Editing a nanobody against a MADF domain-containing protein

A helical glutamate, its negative charge flanked by a leucine and a valine on neighbouring turns, marks this site on a MADF domain-containing protein from Obtectomera. The binder is a 125-residue nanobody.

Target sequence: MACSKEKEVLFNVLDLYRDMPYLWLKSHKDYSNQPLRTEGFRVLLEIYKTFDEKATVKTIKNKLMNMRTNANARFANELAAVFSRV

Starting binder: QVQLQESGGGLVQPGGSLRLSCAASGLTRRYPEWGWFRQAPGKEREFVAMIRWVTGTTDYADSVKGRFTISRDNGKNTVYLQMDSLKPEDTAVYYCAAARSLSPYYYDEERYKSWGQGTQVTVSS

Predicted structure:
Amino acid sequence: MACSKEKEVLFNVLDLYRDMPYLWLKSHKDYSNQPLRTEGFRVLLEIYKTFDEKATVKTIKNKLMNMRTNANARFANELAAVFSRV
Amino acid sequence: QVQLQESGGGLVQPGGSLRLSCAASGLTRRYPEWGWFRQAPGKEREFVAMIRWVTGTTDYADSVKGRFTISRDNGKNTVYLQMDSLKPEDTAVYYCAAARSLSPYYYDEERYKSWGQGTQVTVSS
């Protein structure tokens, strides 16, 4: 699965996720802005659907959460770059 | 990593109409918010209209509400600005721009990372 279509799509998701701090930076003033968060995840979902057409917002939320908390995350370097902007 | 090309500008009489187009190519899915800005001679660039690509949500500067309409064509990666009831005050260079994030409150040009070259709109007798 490394270097698969999913890896390429997840890099594109993470690239955009990095520029949406209200989705991951708890100190962001809009961190609790549910309409903005919902639309942000739908945008990320549209990217991820190029890999998995049946994915849902729950799918992409779970994928991103698992990458944050899992020591064996496949995109550890890219995820670190996202959170290094704190 | 998105290229923007505006078209449709020109000279029009007061009360007339123009339709601007912004054709996008490249990584368009990475830009969830698209907008039009304008810069009149001697003035700072100002926000005109915004559309969010996924939801179709729009917003407008107060000075153009009810006269201008932003829209999109999903199949052509193109954003449009229909400008009706044009006034001399609308004379400006109009720029298409795209942002990598969503604007919750106001539309600062600093958030828009990709810009077209601009198209001149002139409203005069």

All structures and effects here come from computation, not from experiment. Numbering runs sequentially along each chain, without an antibody scheme. Every edit is made in the binder, on the current lead, and judged against that lead.

At the start, the binder's CDR1 loop meets target Asn12, Asp15 and Val43, and CDR2 meets Glu39, Val43 and Glu46. CDR3 stretches from target Asp15 past Tyr22 to Lys29 and Leu36.

1. Is a variant combining arginine 30 to methionine, arginine 52 to tryptophan and leucine 102 to valine worth pursuing? Prediction: yes, it binds better and becomes the current lead. Met30 gives up a hydrogen bond to target Asn12 and a salt bridge to Asp15, but reaches Leu16. Trp52 trades a salt bridge with target Glu39 for added packing on Leu36. Val102 keeps leucine's contacts, while binder Arg100 and Pro104 lose some of theirs. Extra nonpolar contact may explain the gain, though no single edit can take the credit.

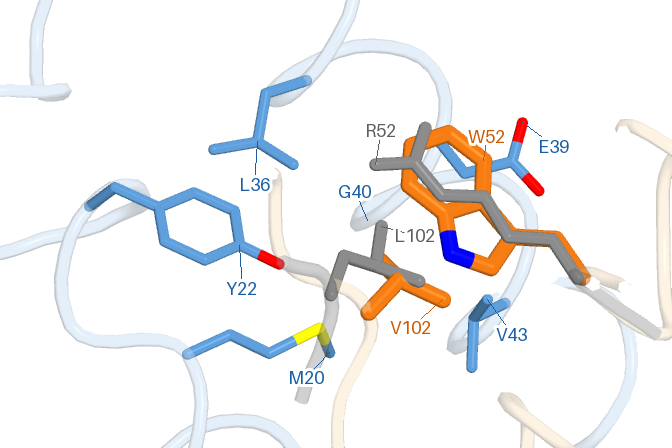
Leucine 102 to valine and arginine 52 to tryptophan near target Tyr22, Leu36 and Glu39, with old side chains gray, new ones orange and target residues blue. These views use one predicted model apiece and draw its polar contacts as dashes; some don't hold up in repeat predictions, and the text doesn't count them.

2. Do arginine 100 to lysine, serine 101 to histidine and proline 104 to glycine together loosen the binder's hold? Prediction: yes, greatly. The model cannot place this variant reliably. The original CDR3 residues supply a salt bridge to target Asp15 and packing against Asp19 and Leu36, and which edit does the harm is unresolved.

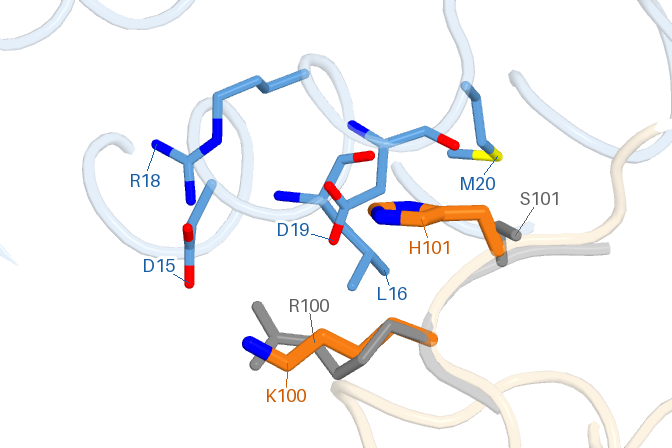
Arginine 100 to lysine and serine 101 to histidine, overlaid on the earlier pose, near target Asp15 and Asp19.

3. For binding, is methionine 30 to isoleucine an upgrade or a downgrade? Prediction: a large downgrade, with no dependable pose. Met30 lies against target Asn12, Asp15 and Leu16. Isoleucine is also nonpolar, but its shorter, branched side chain may suit that surface poorly.

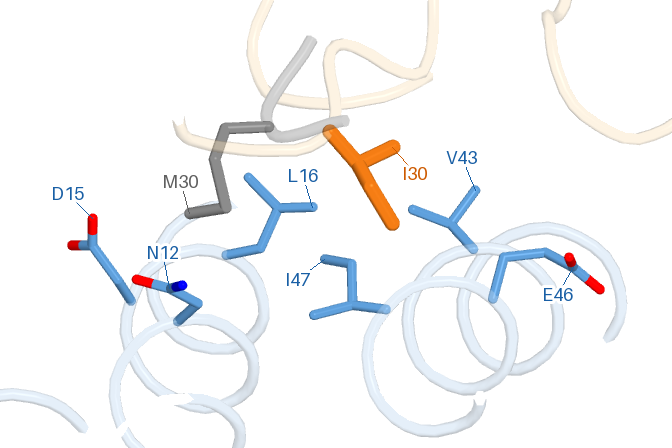
Methionine 30 to isoleucine, overlaid on the earlier pose, near target Asn12, Asp15 and Leu16.

4. Does proline 32 to glutamine compromise binding? Prediction: yes, severely, and the docking becomes uncertain. Pro32 rests on target Val43. Glutamine probably frees the CDR1 backbone while bringing a longer, polar group to a nonpolar spot.

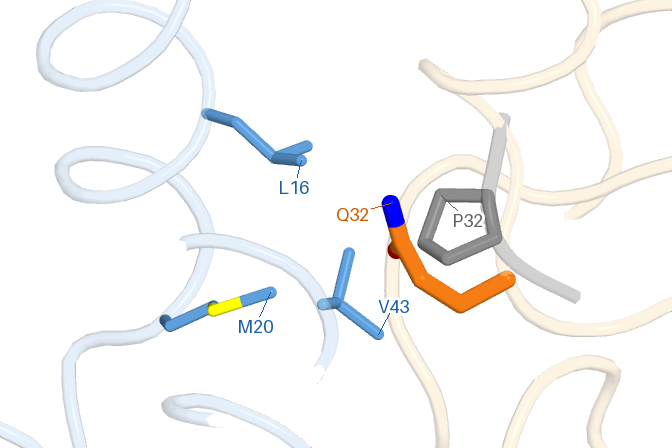
Proline 32 to glutamine near target Leu16, Met20 and Val43.

5. Is binding lower or higher after proline 104 to serine? Prediction: much lower, and no convincing pose emerges. Pro104 packs against target Leu36. Serine offers less nonpolar surface and may leave CDR3 too flexible.

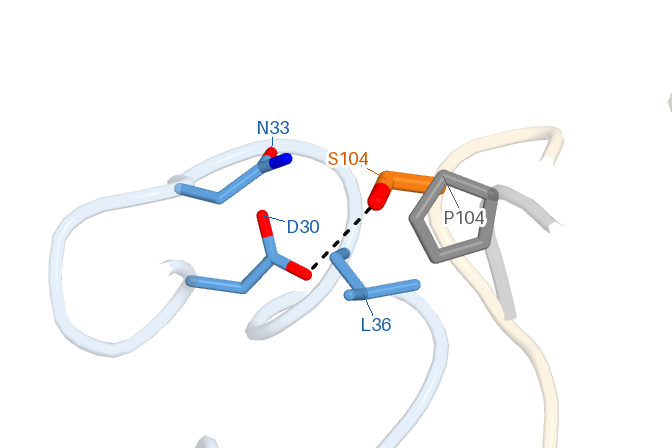
Proline 104 to serine near target Asp30, Asn33 and Leu36.

6. Which way does arginine 29 to leucine shift affinity? Prediction: upward, and this variant becomes the current lead. In CDR1, Arg29 packs on target Thr50, whereas Leu29 only grazes Leu16, Glu46, Ile47 and Thr50. Such faint contacts do not account for the gain.

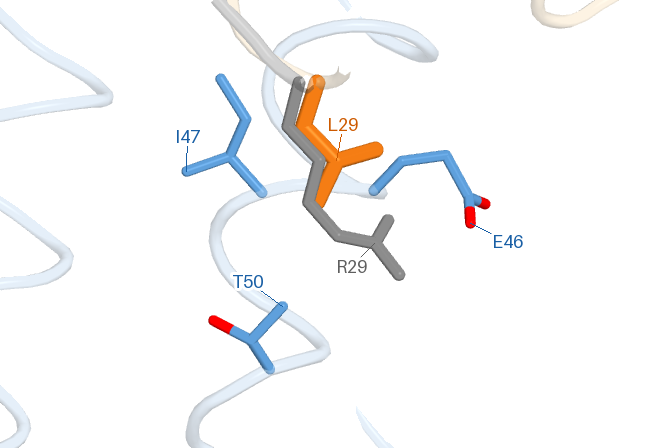
Arginine 29 to leucine near target Glu46, Ile47 and Thr50.

7. Is tryptophan 52 to isoleucine worth pursuing? Prediction: no, it binds worse. Ile52 still touches target Glu39 but no longer reaches Leu36. Binder Val102 also loses contact with Glu39, while Thr57 gains a hydrogen bond to it. The broad ring apparently covers this helix better.

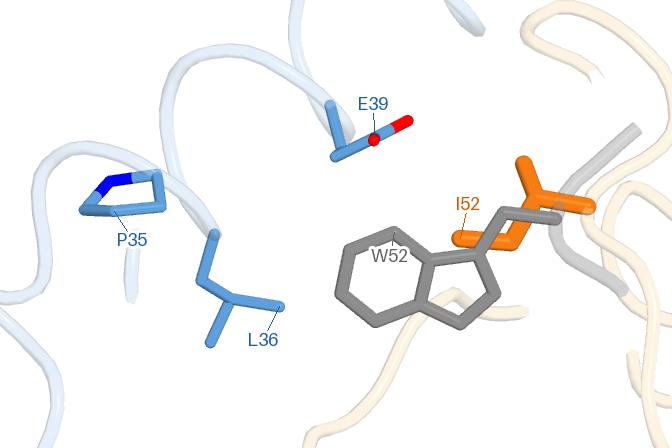
Tryptophan 52 to isoleucine near target Pro35, Leu36 and Glu39.

8. Does proline 32 to leucine weaken the hold on the target? Prediction: yes, sharply, leaving no trustworthy pose. Leucine should suit target Val43 chemically, yet it fares badly, as glutamine does. Proline's compact shape or backbone restraint seems to matter beyond its nonpolar character.

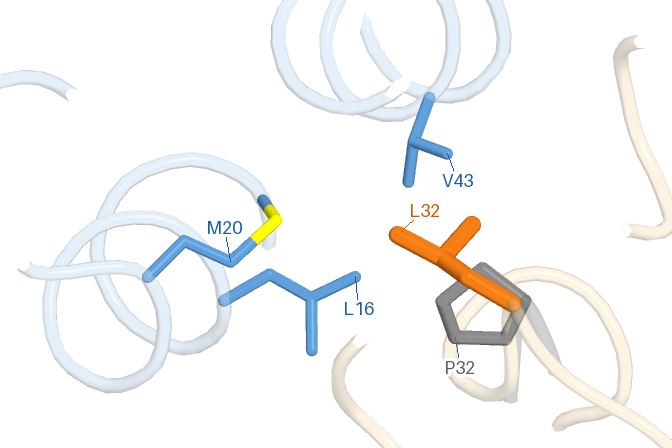
Proline 32 to leucine, overlaid on the earlier pose, near target Leu16, Met20 and Val43.

9. Is tryptophan 52 to asparagine an upgrade or a downgrade for binding? Prediction: a downgrade. A hydrogen bond to target Glu39 replaces packing on Leu36 and Glu39. Binder Glu33 now sits near the like-charged Glu39, and Ser101 slips off target Asp19. Both smaller replacements lose Leu36, suggesting that tryptophan's reach matters.

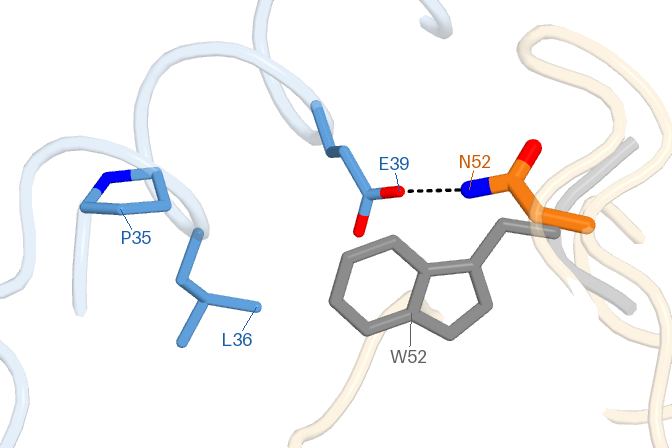
Tryptophan 52 to asparagine near target Pro35, Leu36 and Glu39.

10. Do valine 54 to glycine, arginine 100 to tyrosine and tyrosine 105 to asparagine together compromise binding? Prediction: yes, badly, and the complex cannot be modelled with confidence. In the current lead, Val54 packs on target Arg42, Val43 and Glu46, Arg100 pairs with Asp15, and Tyr105 leans on Lys29. The edits remove bulk and charge at once, so their effects cannot be separated.

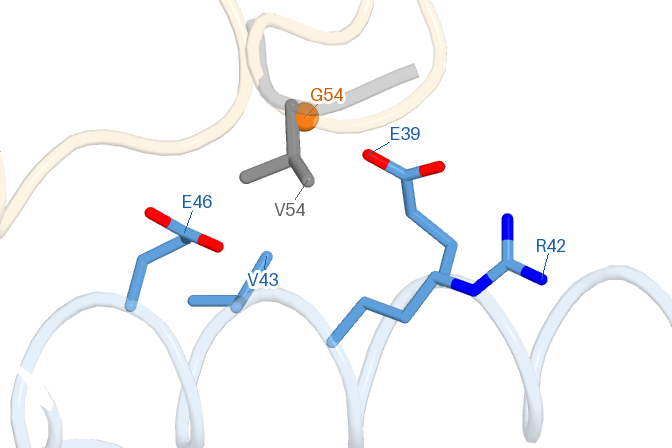
Valine 54 to glycine, overlaid on the earlier pose, near target Arg42, Val43 and Glu46.

11. Is binding lower or higher after serine 101 to asparagine? Prediction: far lower. Ser101 packs against target Asp19, and Asn101 instead forms a hydrogen bond to that residue's backbone. The contacts do not explain so large a drop, though space here may be tight.

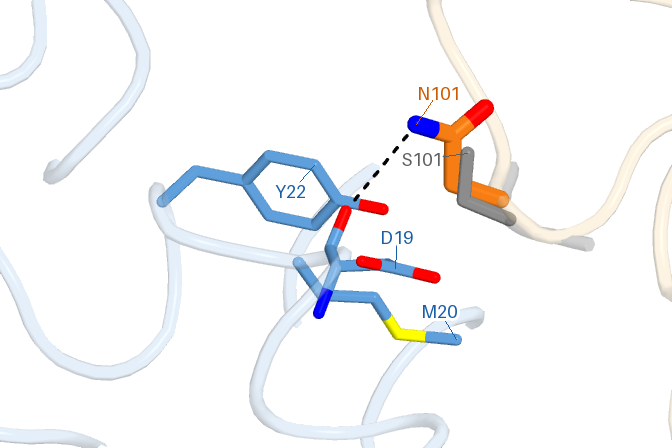
Serine 101 to asparagine near target Asp19, Met20 and Tyr22.

12. In which direction does valine 102 to aspartate move affinity? Prediction: steeply downward. Val102 bonds through its backbone to target Tyr22 and packs on Leu36 and Glu39. Asp102 loses all of this and merely brushes target Asp19. Elsewhere, binder Leu29 and Arg100 gain contacts while Met30, Ser101 and Tyr105 lose some. A carboxylate is probably unwelcome between the target's acidic residues.

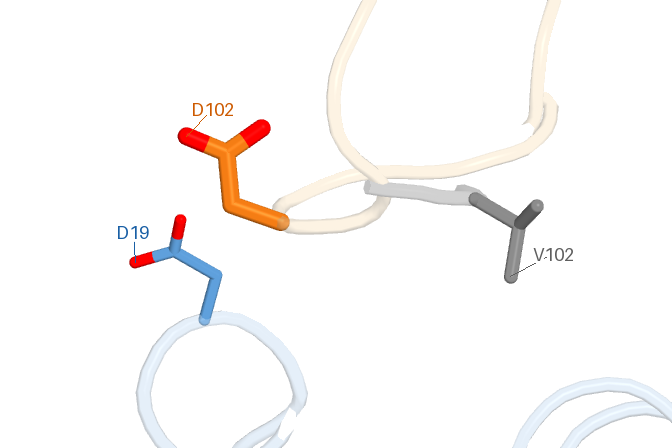
Valine 102 to aspartate, with the old binder overlaid on the new pose, near target Asp19.

13. Is threonine 55 to serine worth pursuing? Prediction: yes, it binds better and becomes the current lead. This CDR2 residue keeps its side-chain hydrogen bond to target Glu39 and exchanges packing for a further bond from its own backbone. Dropping the methyl group may let the loop settle around the carboxylate.

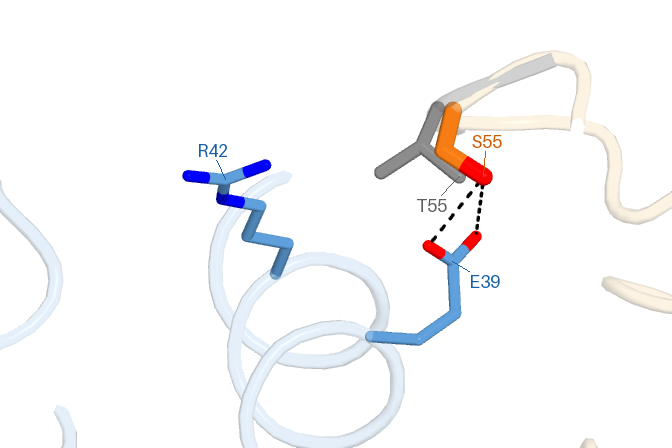
Threonine 55 to serine near target Glu39 and Arg42.

14. Does methionine 30 to arginine reduce the binder's hold? Prediction: yes, the hold weakens. Restoring the starting residue keeps the packing on target Asn12 and Leu16, and adds a hydrogen bond to Asn12 and a salt bridge to Asp15. The contacts alone would suggest a gain. Perhaps those bonds do not repay the cost of stripping water from a charged group.

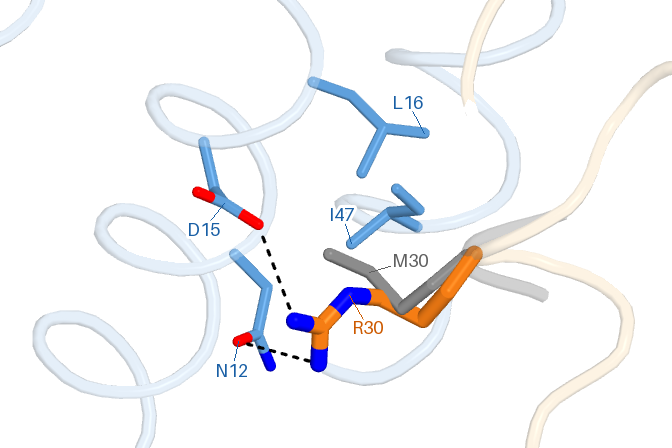
Methionine 30 to arginine near target Asn12, Asp15 and Leu16.

15. For binding, is valine 102 to glycine an upgrade or a downgrade? Prediction: a major downgrade. The backbone bond to target Tyr22 survives, but the packing on Glu39 disappears. Binder Ser101 leaves target Asp19, while Val54 gains a backbone bond to Glu39. Valine's side chain probably fills space and steadies the loop.

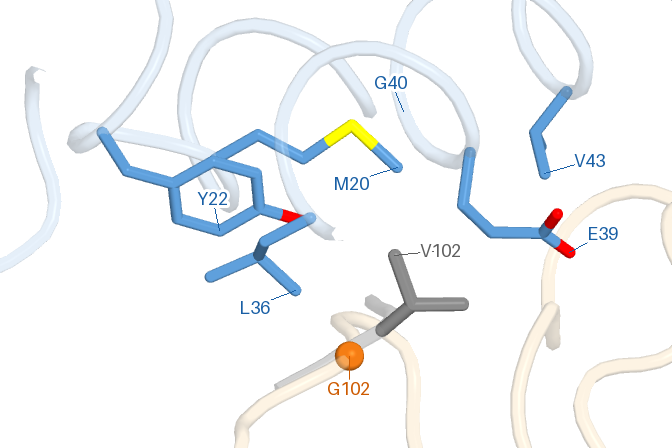
Valine 102 to glycine near target Tyr22, Leu36 and Glu39.

16. Does valine 102 to glutamate compromise binding? Prediction: yes, heavily. Glu102 keeps valine's contacts and adds a hydrogen bond to target Tyr22, but puts its negative charge beside Glu39. Binder Leu29 and Tyr105 gain contacts, while Val54 and Ser101 lose some. Together with aspartate and glycine, this suggests that the position needs uncharged bulk.

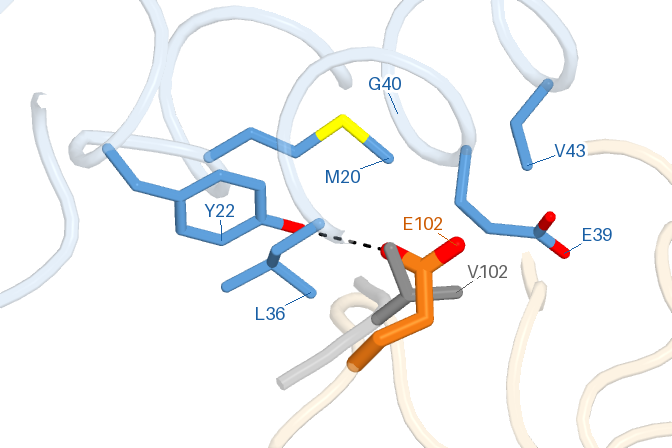
Valine 102 to glutamate near target Tyr22, Leu36 and Glu39.

The best design overall comes from trial 13 and carries Leu29, Met30, Trp52, Ser55 and Val102. It is predicted to bind far better than the starting binder, with a confidently modelled interface.

Final binder: QVQLQESGGGLVQPGGSLRLSCAASGLTLMYPEWGWFRQAPGKEREFVAMIWWVSGTTDYADSVKGRFTISRDNGKNTVYLQMDSLKPEDTAVYYCAAARSVSPYYYDEERYKSWGQGTQVTVSS

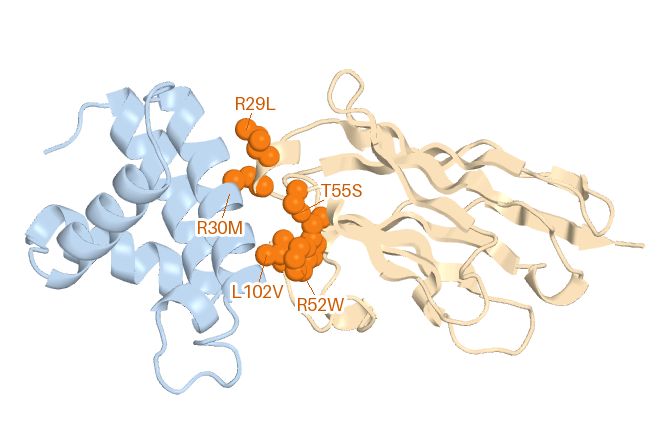
The whole final complex, with the target pale blue, the binder pale orange and side chains that differ from the start as orange spheres.

The predictions favor surrounding target Glu39 with uncharged binder residues: a broad ring at 52 that also reaches Leu36, a small hydrogen-bonding serine at 55, and a nonpolar valine at 102 whose backbone bonds to Tyr22. In CDR1 they favor a flexible methionine at 30 against target Asn12 and Leu16, proline at 32 against Leu16 and Val43, and leucine over arginine at 29. In CDR3 they favor a small serine at 101 beside target Asp19 and proline at 104 on Leu36. Binder Val54, Arg100 and Tyr105 also carry contacts, including Arg100's salt bridge to target Asp15, but none is tested alone.

The predictions argue against acids or glycine at 102, smaller residues at 52, isoleucine or arginine at 30, asparagine at 101, and replacing either proline. On this surface, an added hydrogen bond or salt bridge does not by itself promise better modelled binding.